The target is a Nudix hydrolase from Pentapetalae.

Target sequence: MVVGCLIEHDNKILLCKRNIQPSYGLWTLPAGYMEIGESASEGAIRETWEEAGAKVEVISPFAQLDIPLIGQTYMIFLAKLITPHFSAGPESLECRLFALDDIPFESLSFSSMLVTLNLYIEDIKVGRPKFHYGIINKRPGTSPSEIHAYTLDYHLRT

Starting binder sequence: GPSVTEAELLRLAAEANRFRDAAEAGEDLSEREVERVLDKIMEAIAVMRRSGGRSRREKRLLKMAAGFARFLDEMLSAIEQAREEARRR

A model of the two together, with the target as the first chain:
């Protein structure tokens, strides 16, 4: 299981610019594999500290995104910065807070980031964050950089 | 199965990057070769995740391998989509 955080601070989202291949120089949420001896939320907090030098409080689970072909599952937690401090770790070139309207969708590292951020923006528009489950798929006839380029199959929401 | 070394993972990463470069240049990709490289990367991930105690280098290698697996999966999806669109013409 890959665990990570969608990090809120002052109506902005913290993203990390990748300093590793593939997708070098593209933006991502801090995430990595859960380790033996920790919970999924503890792993997400640890990965956030390692990649962004950020201390966060986990608020709730936000999304489970399945990628069956490669046996990957993303577990993404909604989190808040405890303090307004962050600094890029070795796997990040830069960490930056983005207003929702400024999120660089055409420069996101993977479909999982695009789907996660689209779901969050939609939830905020209609009220508040919800929990999402699904299998990531690309919509036929769309550009990969489009906001709605990827959808969740078997999407469960609450 | 075979153990994963940093040299082997870097070689697989180079193959994955060549697939990206070929796709960006508009060259045809062998779906079979992309799948072969993906399978080897998936095997490497499984081996690295079974290892105890991870150094900073090993954790970075695992993140890189996971990233390439996602990248190649998305590439396979794009190849399949292009084939479907061509069939509909």
């Amino acid at each position: 299981m890959v665990v990570g955080c969608l990090i809120e601070h002052d109506n902005k989202i913290l993203l990390c610019k990748r300093n590793i291949q593939p997708s070098y120089g593209l933006w991502t949420l801090p995430a990595g594999y859960m380790e033996i001896g920790e919970s999924a939320s503890e792993g997400a907090i640890r990965e956030t500290w390692e990649e962004a030098g950020a201390k966060v409080e986990v608020i709730s689970p936000f999304a489970q995104l399945d990628i069956p072909l490669i046996g990957q599952t993303y577990m993404i937690f909604l989190a808040k910065l405890i303090t307004p401090h962050f600094s890029a770790g070795p796997e990040s070139l830069e960490c930056r807070l983005f207003a929702l309207d400024d999120i660089p969708f055409e420069s996101l590292s993977f479909s999982s980031m695009l789907v996660t951020l689209n779901l969050y923006i939609e939830d905020i528009k209609v009220g508040r964050p919800k929990f999402h489950y699904g299998i990531i798929n690309k919509r036929p006839g769309t550009s990969p950089s489009e906001i709605h380029a990827y959808t969740l199959d078997y999407h469960l929401r609450t | 199965g075979p153990s994963v070394t940093e040299a082997e993972l870097l070689r697989l990463a180079a193959e994955a990057n060549r697939f990206r470069d070929a796709a960006e240049a508009g060259e045809d990709l062998s779906e079979r070769e992309v799948e072969r490289v993906l399978d080897k990367i998936m095997e490497a991930i499984a081996v690295m995740r079974r290892s105890g105690g991870r150094s900073r280098r090993e954790k970075r290698l695992l993140k890189m391998a996971a990233g390439f697996a996602r990248f190649l999966d998305e590439m396979l999806s794009a190849i399949e989509q292009a084939r479907e669109e061509a069939r509909r013409r």

Every structure and every effect on binding described here was predicted by computation, not measured.

## Candidate 1: K63R and A66H

With K63R and A66H, the binder scored below the starting design. Its K63 had formed salt bridges with the target's E47, E51 and E91. Arginine kept the positive charge but traded the bridge to E91 for one to E50. The binder's A66 had rested on the target's Y33 and hydrogen-bonded through its backbone to Q72. Histidine lost that bond, though it made others to Y33 and Y74. The larger side chains may have disturbed a close fit, and neither was kept.

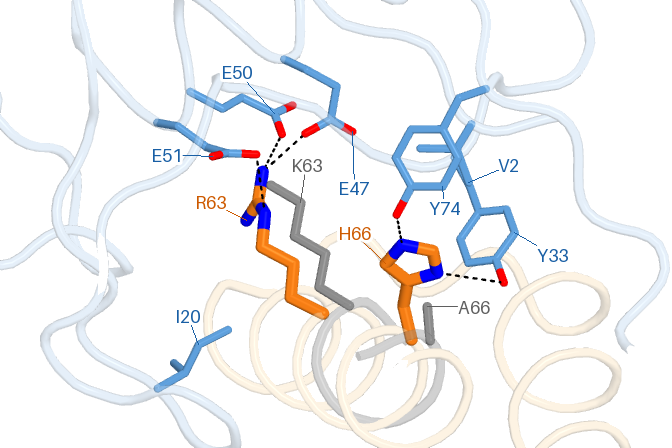
K63R and A66H, with old side chains in gray, new ones in orange and target residues, including Y33, E47, E50, E51 and Y74, in blue. Throughout, dashed lines are the polar contacts of just the one model drawn; only those that persist from model to model count as bonds in the text.

## Candidate 2: G67Q and E85Y

Predicted binding was far weaker after the swaps G67Q and E85Y. The binder's G67 had only grazed the target's P22 and F110, and its E85 had hardly reached G141. The candidate had no reliable bound structure, and such faint original contacts did not explain the drop. The starting sequence remained the working design.

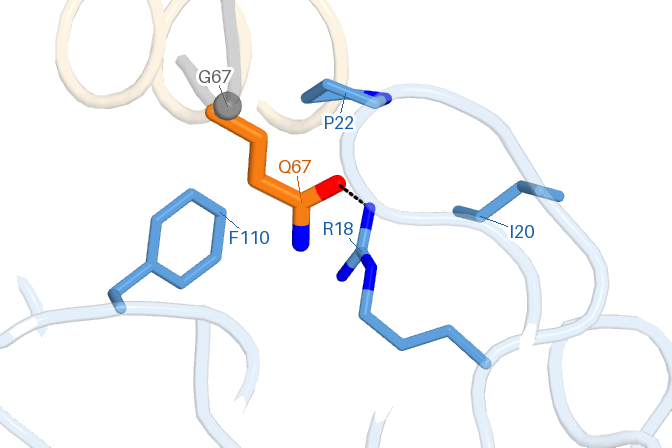
G67Q near the target's R18, I20, P22 and F110.

## Candidate 3: R60E and M64A

Combining R60E with M64A made the binder much less likely to bind, by the model. Its R60 had lain against the target's I20, while M64 brushed I20, Q21 and P22. The model could not place the candidate with confidence. Glutamate put a negative charge one helical turn from the binder's K63 and may have been repelled by that lysine's acidic partners, although losing the methionine could also have mattered. Both swaps were dropped.

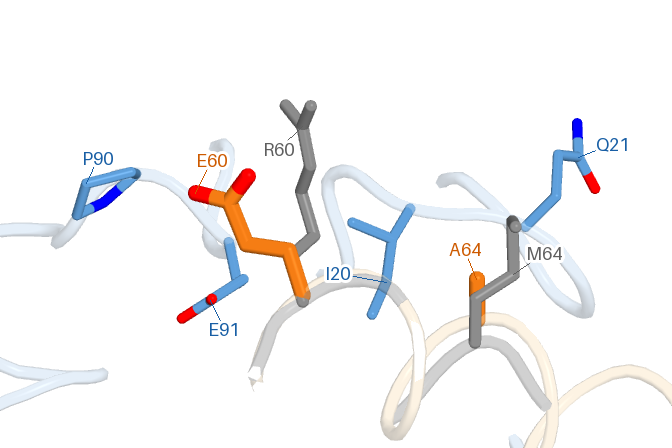
R60E and M64A laid onto the earlier design's pose, near the target's I20, Q21, P90 and E91.

## Candidate 4: A66Y and D73H

The candidate carrying A66Y and D73H was predicted to bind more weakly than the working design. Tyrosine at binder position 66 touched the target's Y33 and Q72 but lacked alanine's backbone hydrogen bond to Q72. Histidine at 73 kept aspartate's contacts with the target's L69 and I70 and added Y150. Elsewhere, the binder's R49 left Y33, its R60 left I20, and its K59 lost a salt bridge to E50. As in candidate 1, a ring at 66 came with a setback, suggesting limited room there. The working design stood.

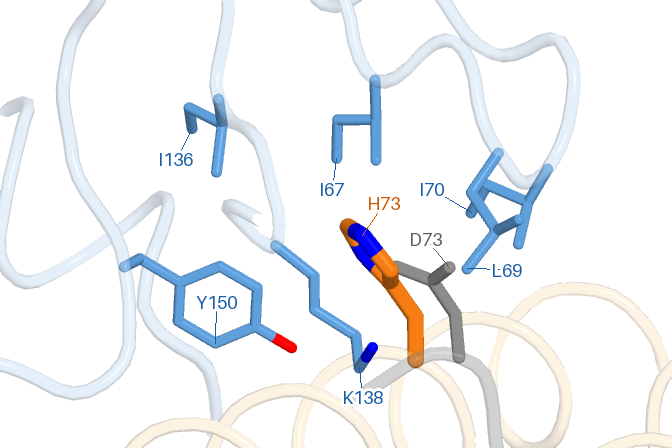
D73H near the target's I67, L69, I70 and Y150.

## Candidate 5: L38M and Q81W

L38M and Q81W together scored above the working design. On the binder's second helix, L38 had touched the target's I70, and the longer, flexible methionine reached L69 as well. On the third helix, Q81 had only skimmed the target's K138, P140 and T142. Tryptophan settled against K138, T142, S143 and P144 and hydrogen-bonded to the backbone of T142.

A broad indole ring can cover a loop while donating a hydrogen bond, and methionine adapts well to nonpolar surfaces. Either could have supplied the gain, and both entered the working design.

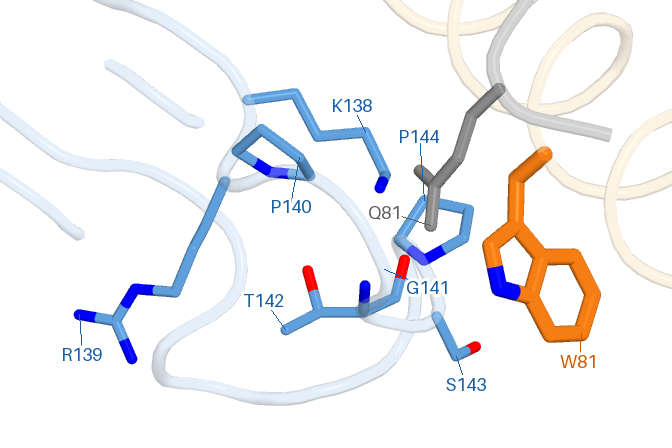
Q81W beside the target's loop from K138 to P144.

## Candidate 6: K63E and D73N

With K63E and D73N, the candidate fell far below the working design and had no dependable docking position. The binder's D73 had leaned on the target's I70, and asparagine was a replacement of similar size. K63E was more drastic, putting a negative charge where lysine had paired with the target's E47, E51 and E91. Repulsion was the likeliest cause, although that swap was not tested alone. Neither was retained.

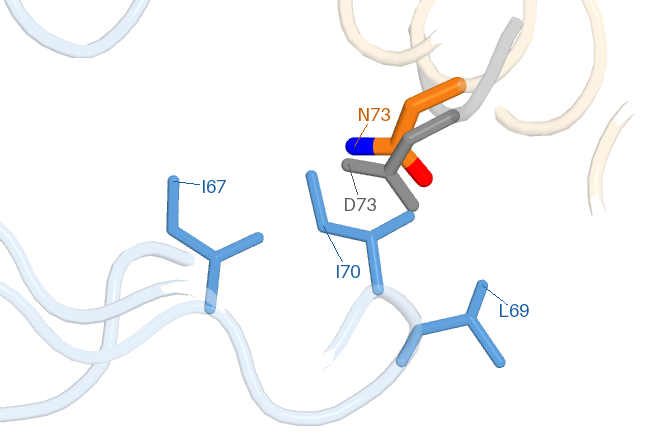
D73N laid onto the earlier design's pose, near the target's I67, L69 and I70.

## Candidate 7: G67W and F68K

G67W paired with F68K gave much weaker predicted binding. The binder's G67 had made only glancing contact with the target's P22 and F110, while F68 had covered Q21 and P22. No trustworthy complex emerged. Aromatic rings stack well on proline, so lysine may have given up useful packing, or tryptophan may have been too large for the neighboring space. The pair was discarded.

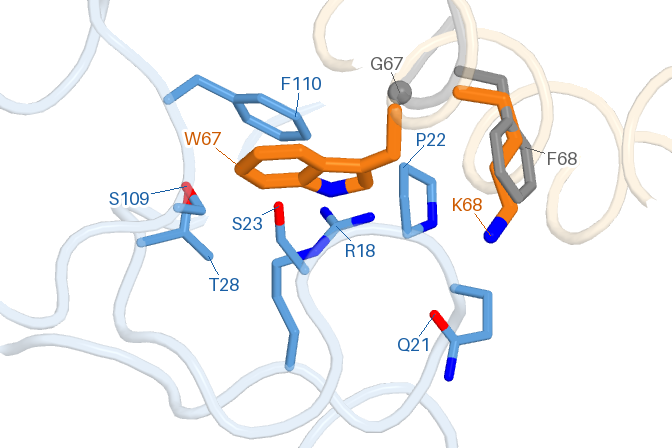
G67W and F68K laid onto the earlier design's pose, near the target's R18, Q21, P22 and F110.

## Candidate 8: R70H and E74D

The swaps R70H and E74D made the binder more likely to bind, by the model. Its R70 had stretched across the target's I67, I70, Q72, Y74 and F110. Histidine kept I67, Y74 and F110 and gained a hydrogen bond to S112. At binder position 74, aspartate preserved glutamate's hydrogen bonds to the side chain and backbone of the target's S111. Nearby, the binder's A66 lost its backbone bond to Q72, and D73 shifted from I70 to I67.

Shorter side chains have less freedom to lose on binding, which may have helped them engage the two serines. Both swaps were carried forward, with their separate contributions unknown.

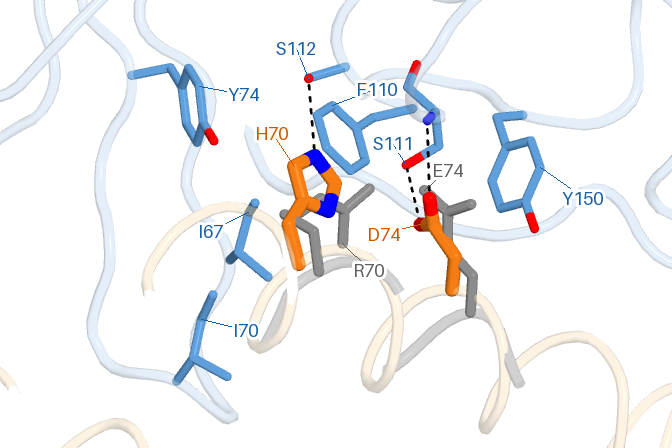
R70H and E74D near the target's I67, Y74, F110, S111 and S112.

## Candidate 9: A66G and F71Y

A66G with F71Y left predicted binding about the same. Without alanine's methyl group, binder position 66 scarcely met the target's Y33. Tyrosine at 71 rested on the target's P22 as phenylalanine had, and its hydroxyl found no partner on the target. Neither the methyl nor the hydroxyl seemed to matter much, and the working design was unchanged.

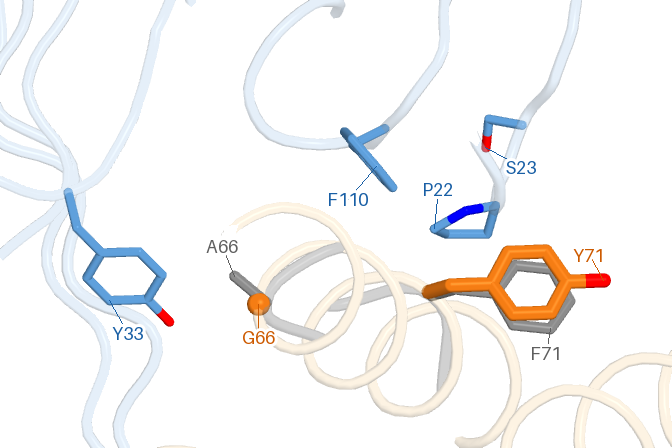
A66G and F71Y near the target's P22, S23, Y33 and F110.

## Candidate 10: G67Q and A78Q

A candidate with G67Q and A78Q scored level with the working design. Where glycine had offered little, the binder's Q67 hydrogen-bonded to the target's R18 and packed against P22 and F110. Glutamine at 78 touched the target's P144, as alanine had. The binder's R20 gained a hydrogen bond to the target's Q21, but its I45 and R49 came away from Y33, so gains and losses may have cancelled.

Neither swap was adopted. Still, glutamine evidently fitted at 67 here, so the result for candidate 2 probably reflected E85Y or the earlier sequence around it.

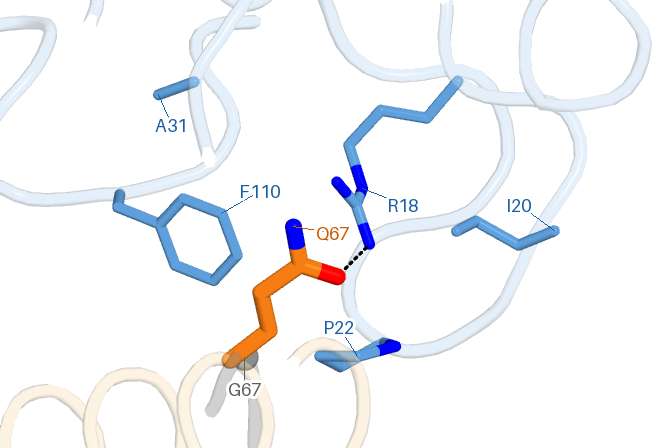
G67Q among the target's R18, I20, P22, A31 and F110.

## Candidate 11: R20N and G67Y

After R20N and G67Y, the binder was about as likely to bind as before, by the model. On its first helix, R20 had just reached the target's Q21, and asparagine made no lasting contact. Tyrosine at 67 nestled against the target's P22, Y74 and F110 and hydrogen-bonded to the backbone of A31. Again the binder's I45 and R49 left Y33, hinting that filling position 67 shifted the second helix. A large ring could fit, but the pair brought no net benefit and was set aside.

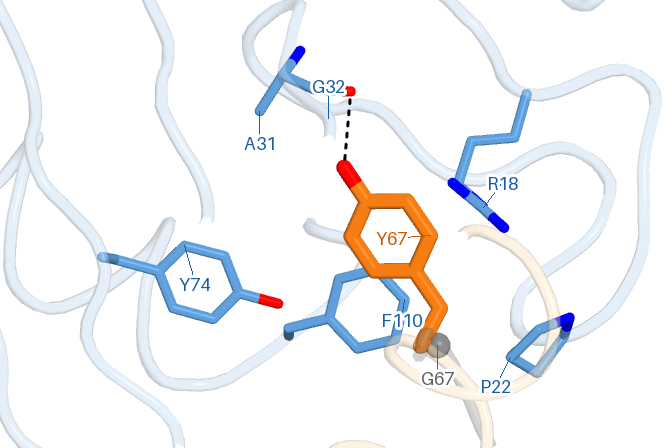
G67Y near the target's P22, A31, Y74 and F110.

## Candidate 12: G67Q and S77D

Predicted binding was stronger with G67Q and S77D. The binder's Q67 repeated its hydrogen bond to the target's R18 and its packing on P22 and F110, while I45 and R49 once more lost Y33. At binder position 77, serine had touched the target's K138 and Y150. Aspartate kept both contacts and added a hydrogen bond to Y150.

A carboxylate suits a tyrosine hydroxyl with a lysine nearby. Since G67Q had brought no gain alongside A78Q, S77D was the more plausible contributor, though it was never tried alone. Both joined the working design.

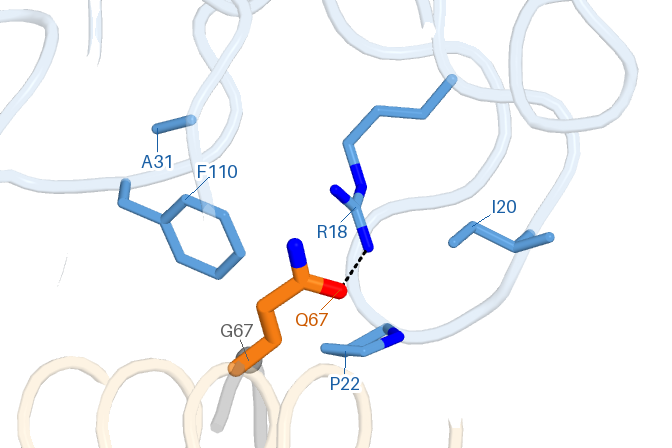
G67Q facing the target's R18, P22 and F110.

## Candidate 13: F71Y and A78Q

F71Y and A78Q made no appreciable difference to predicted binding. Either aromatic ring at binder position 71 lay on the target's P22, and glutamine at 78 met P144 more fully than alanine had. Both swaps had appeared in level candidates before, which suggested that they were tolerated but added little. They were left out.

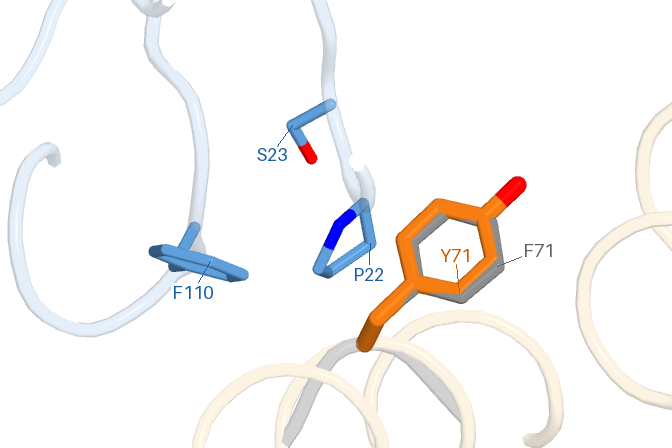
F71Y near the target's P22, S23 and F110.

## Candidate 14: M64L and H70V

With M64L and H70V, the binder was predicted to bind more weakly. Its position 64 stayed at the fringe, with either side chain merely brushing the target around Q21. Valine at 70 still touched the target's I70, Y74 and F110, but lost histidine's contact with I67 and its hydrogen bond to S112. This suggested that the pocket favored a side chain with more reach and a polar group. The working design kept M64 and H70.

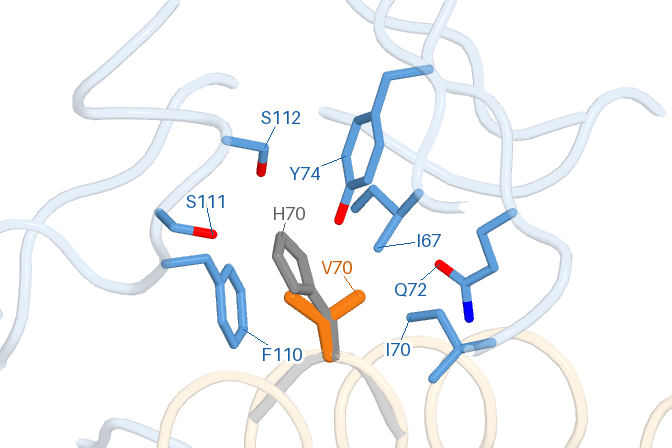
H70V among the target's I67, I70, Y74, F110 and S112.

## Candidate 15: M42N and A66G

The pair M42N and A66G scored on a par with the working design. Asparagine at binder position 42 touched the target's I70, as methionine had. Glycine at 66 gave up packing on the target's Y33 but kept the backbone hydrogen bond to Q72, which had returned in the working design. That bond needs no side chain, perhaps explaining why glycine was tolerated. Neither swap was taken up.

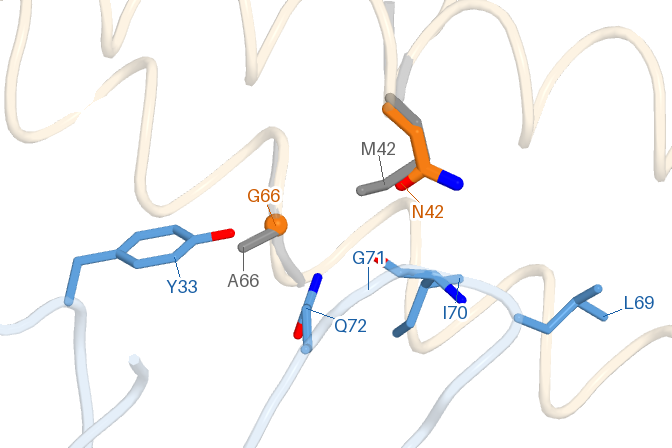
M42N and A66G near the target's Y33, I70 and Q72.

## Candidate 16: A78H and E84M

Predicted binding held roughly steady with A78H and E84M. Histidine at binder position 78 lay against the target's P144, which alanine had hardly touched. At 84, glutamate had grazed the target's G141, and methionine made no consistent contact. Extra contact at this edge again appeared to count for little, and the working design stayed as it was.

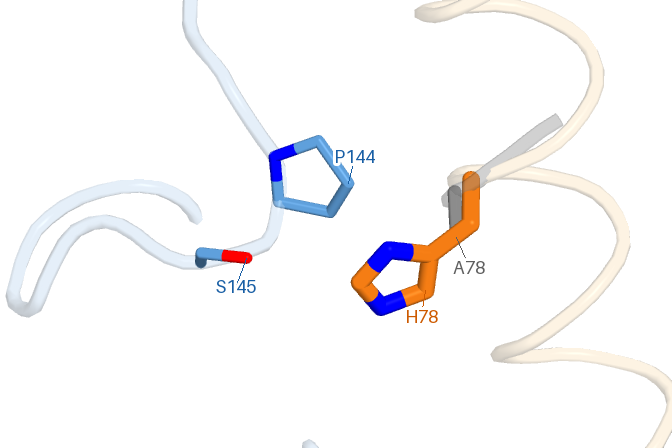
A78H beside the target's P144 and S145.

## The final design

Candidate 12 was the best overall, carrying L38M, G67Q, R70H, E74D, S77D and Q81W. It scored far above the starting design, with a confidently predicted interface.

Final binder sequence: GPSVTEAELLRLAAEANRFRDAAEAGEDLSEREVERVMDKIMEAIAVMRRSGGRSRREKRLLKMAAQFAHFLDDMLDAIEWAREEARRR

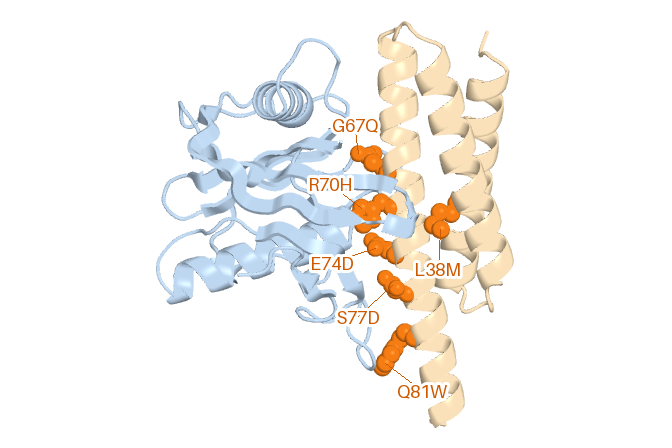
The final complex, with the target in pale blue, the binder in pale orange and side chains that differ from the start as orange spheres.

## What the target wants

The predictions favored an interface carried mainly by the binder's third helix. They favored lysine at 63 facing the target's E47, E51 and E91, a small residue at 66 beside Y33, and aromatic rings at 68 and 71 against P22. Glutamine at 67 fitted beside the target's R18, without a clear benefit of its own.

Further along, they favored histidine at 70 reaching the target's S112, aspartate at 74 bonding to S111, aspartate at 77 by K138 and Y150, and tryptophan at 81 on the loop ending at P144. From the second helix, methionine at 38 covered the target's L69 and I70. Binder positions 42, 78 and 84 tolerated the alternatives tried.

Because the swaps came in pairs, the warnings are inferences. The predictions argued against negative charge at binder positions 60 and 63, bulky rings at 66 and a short nonpolar side chain at 70, and gave reason for caution with lysine at 68, tryptophan at 67 and tyrosine at 85.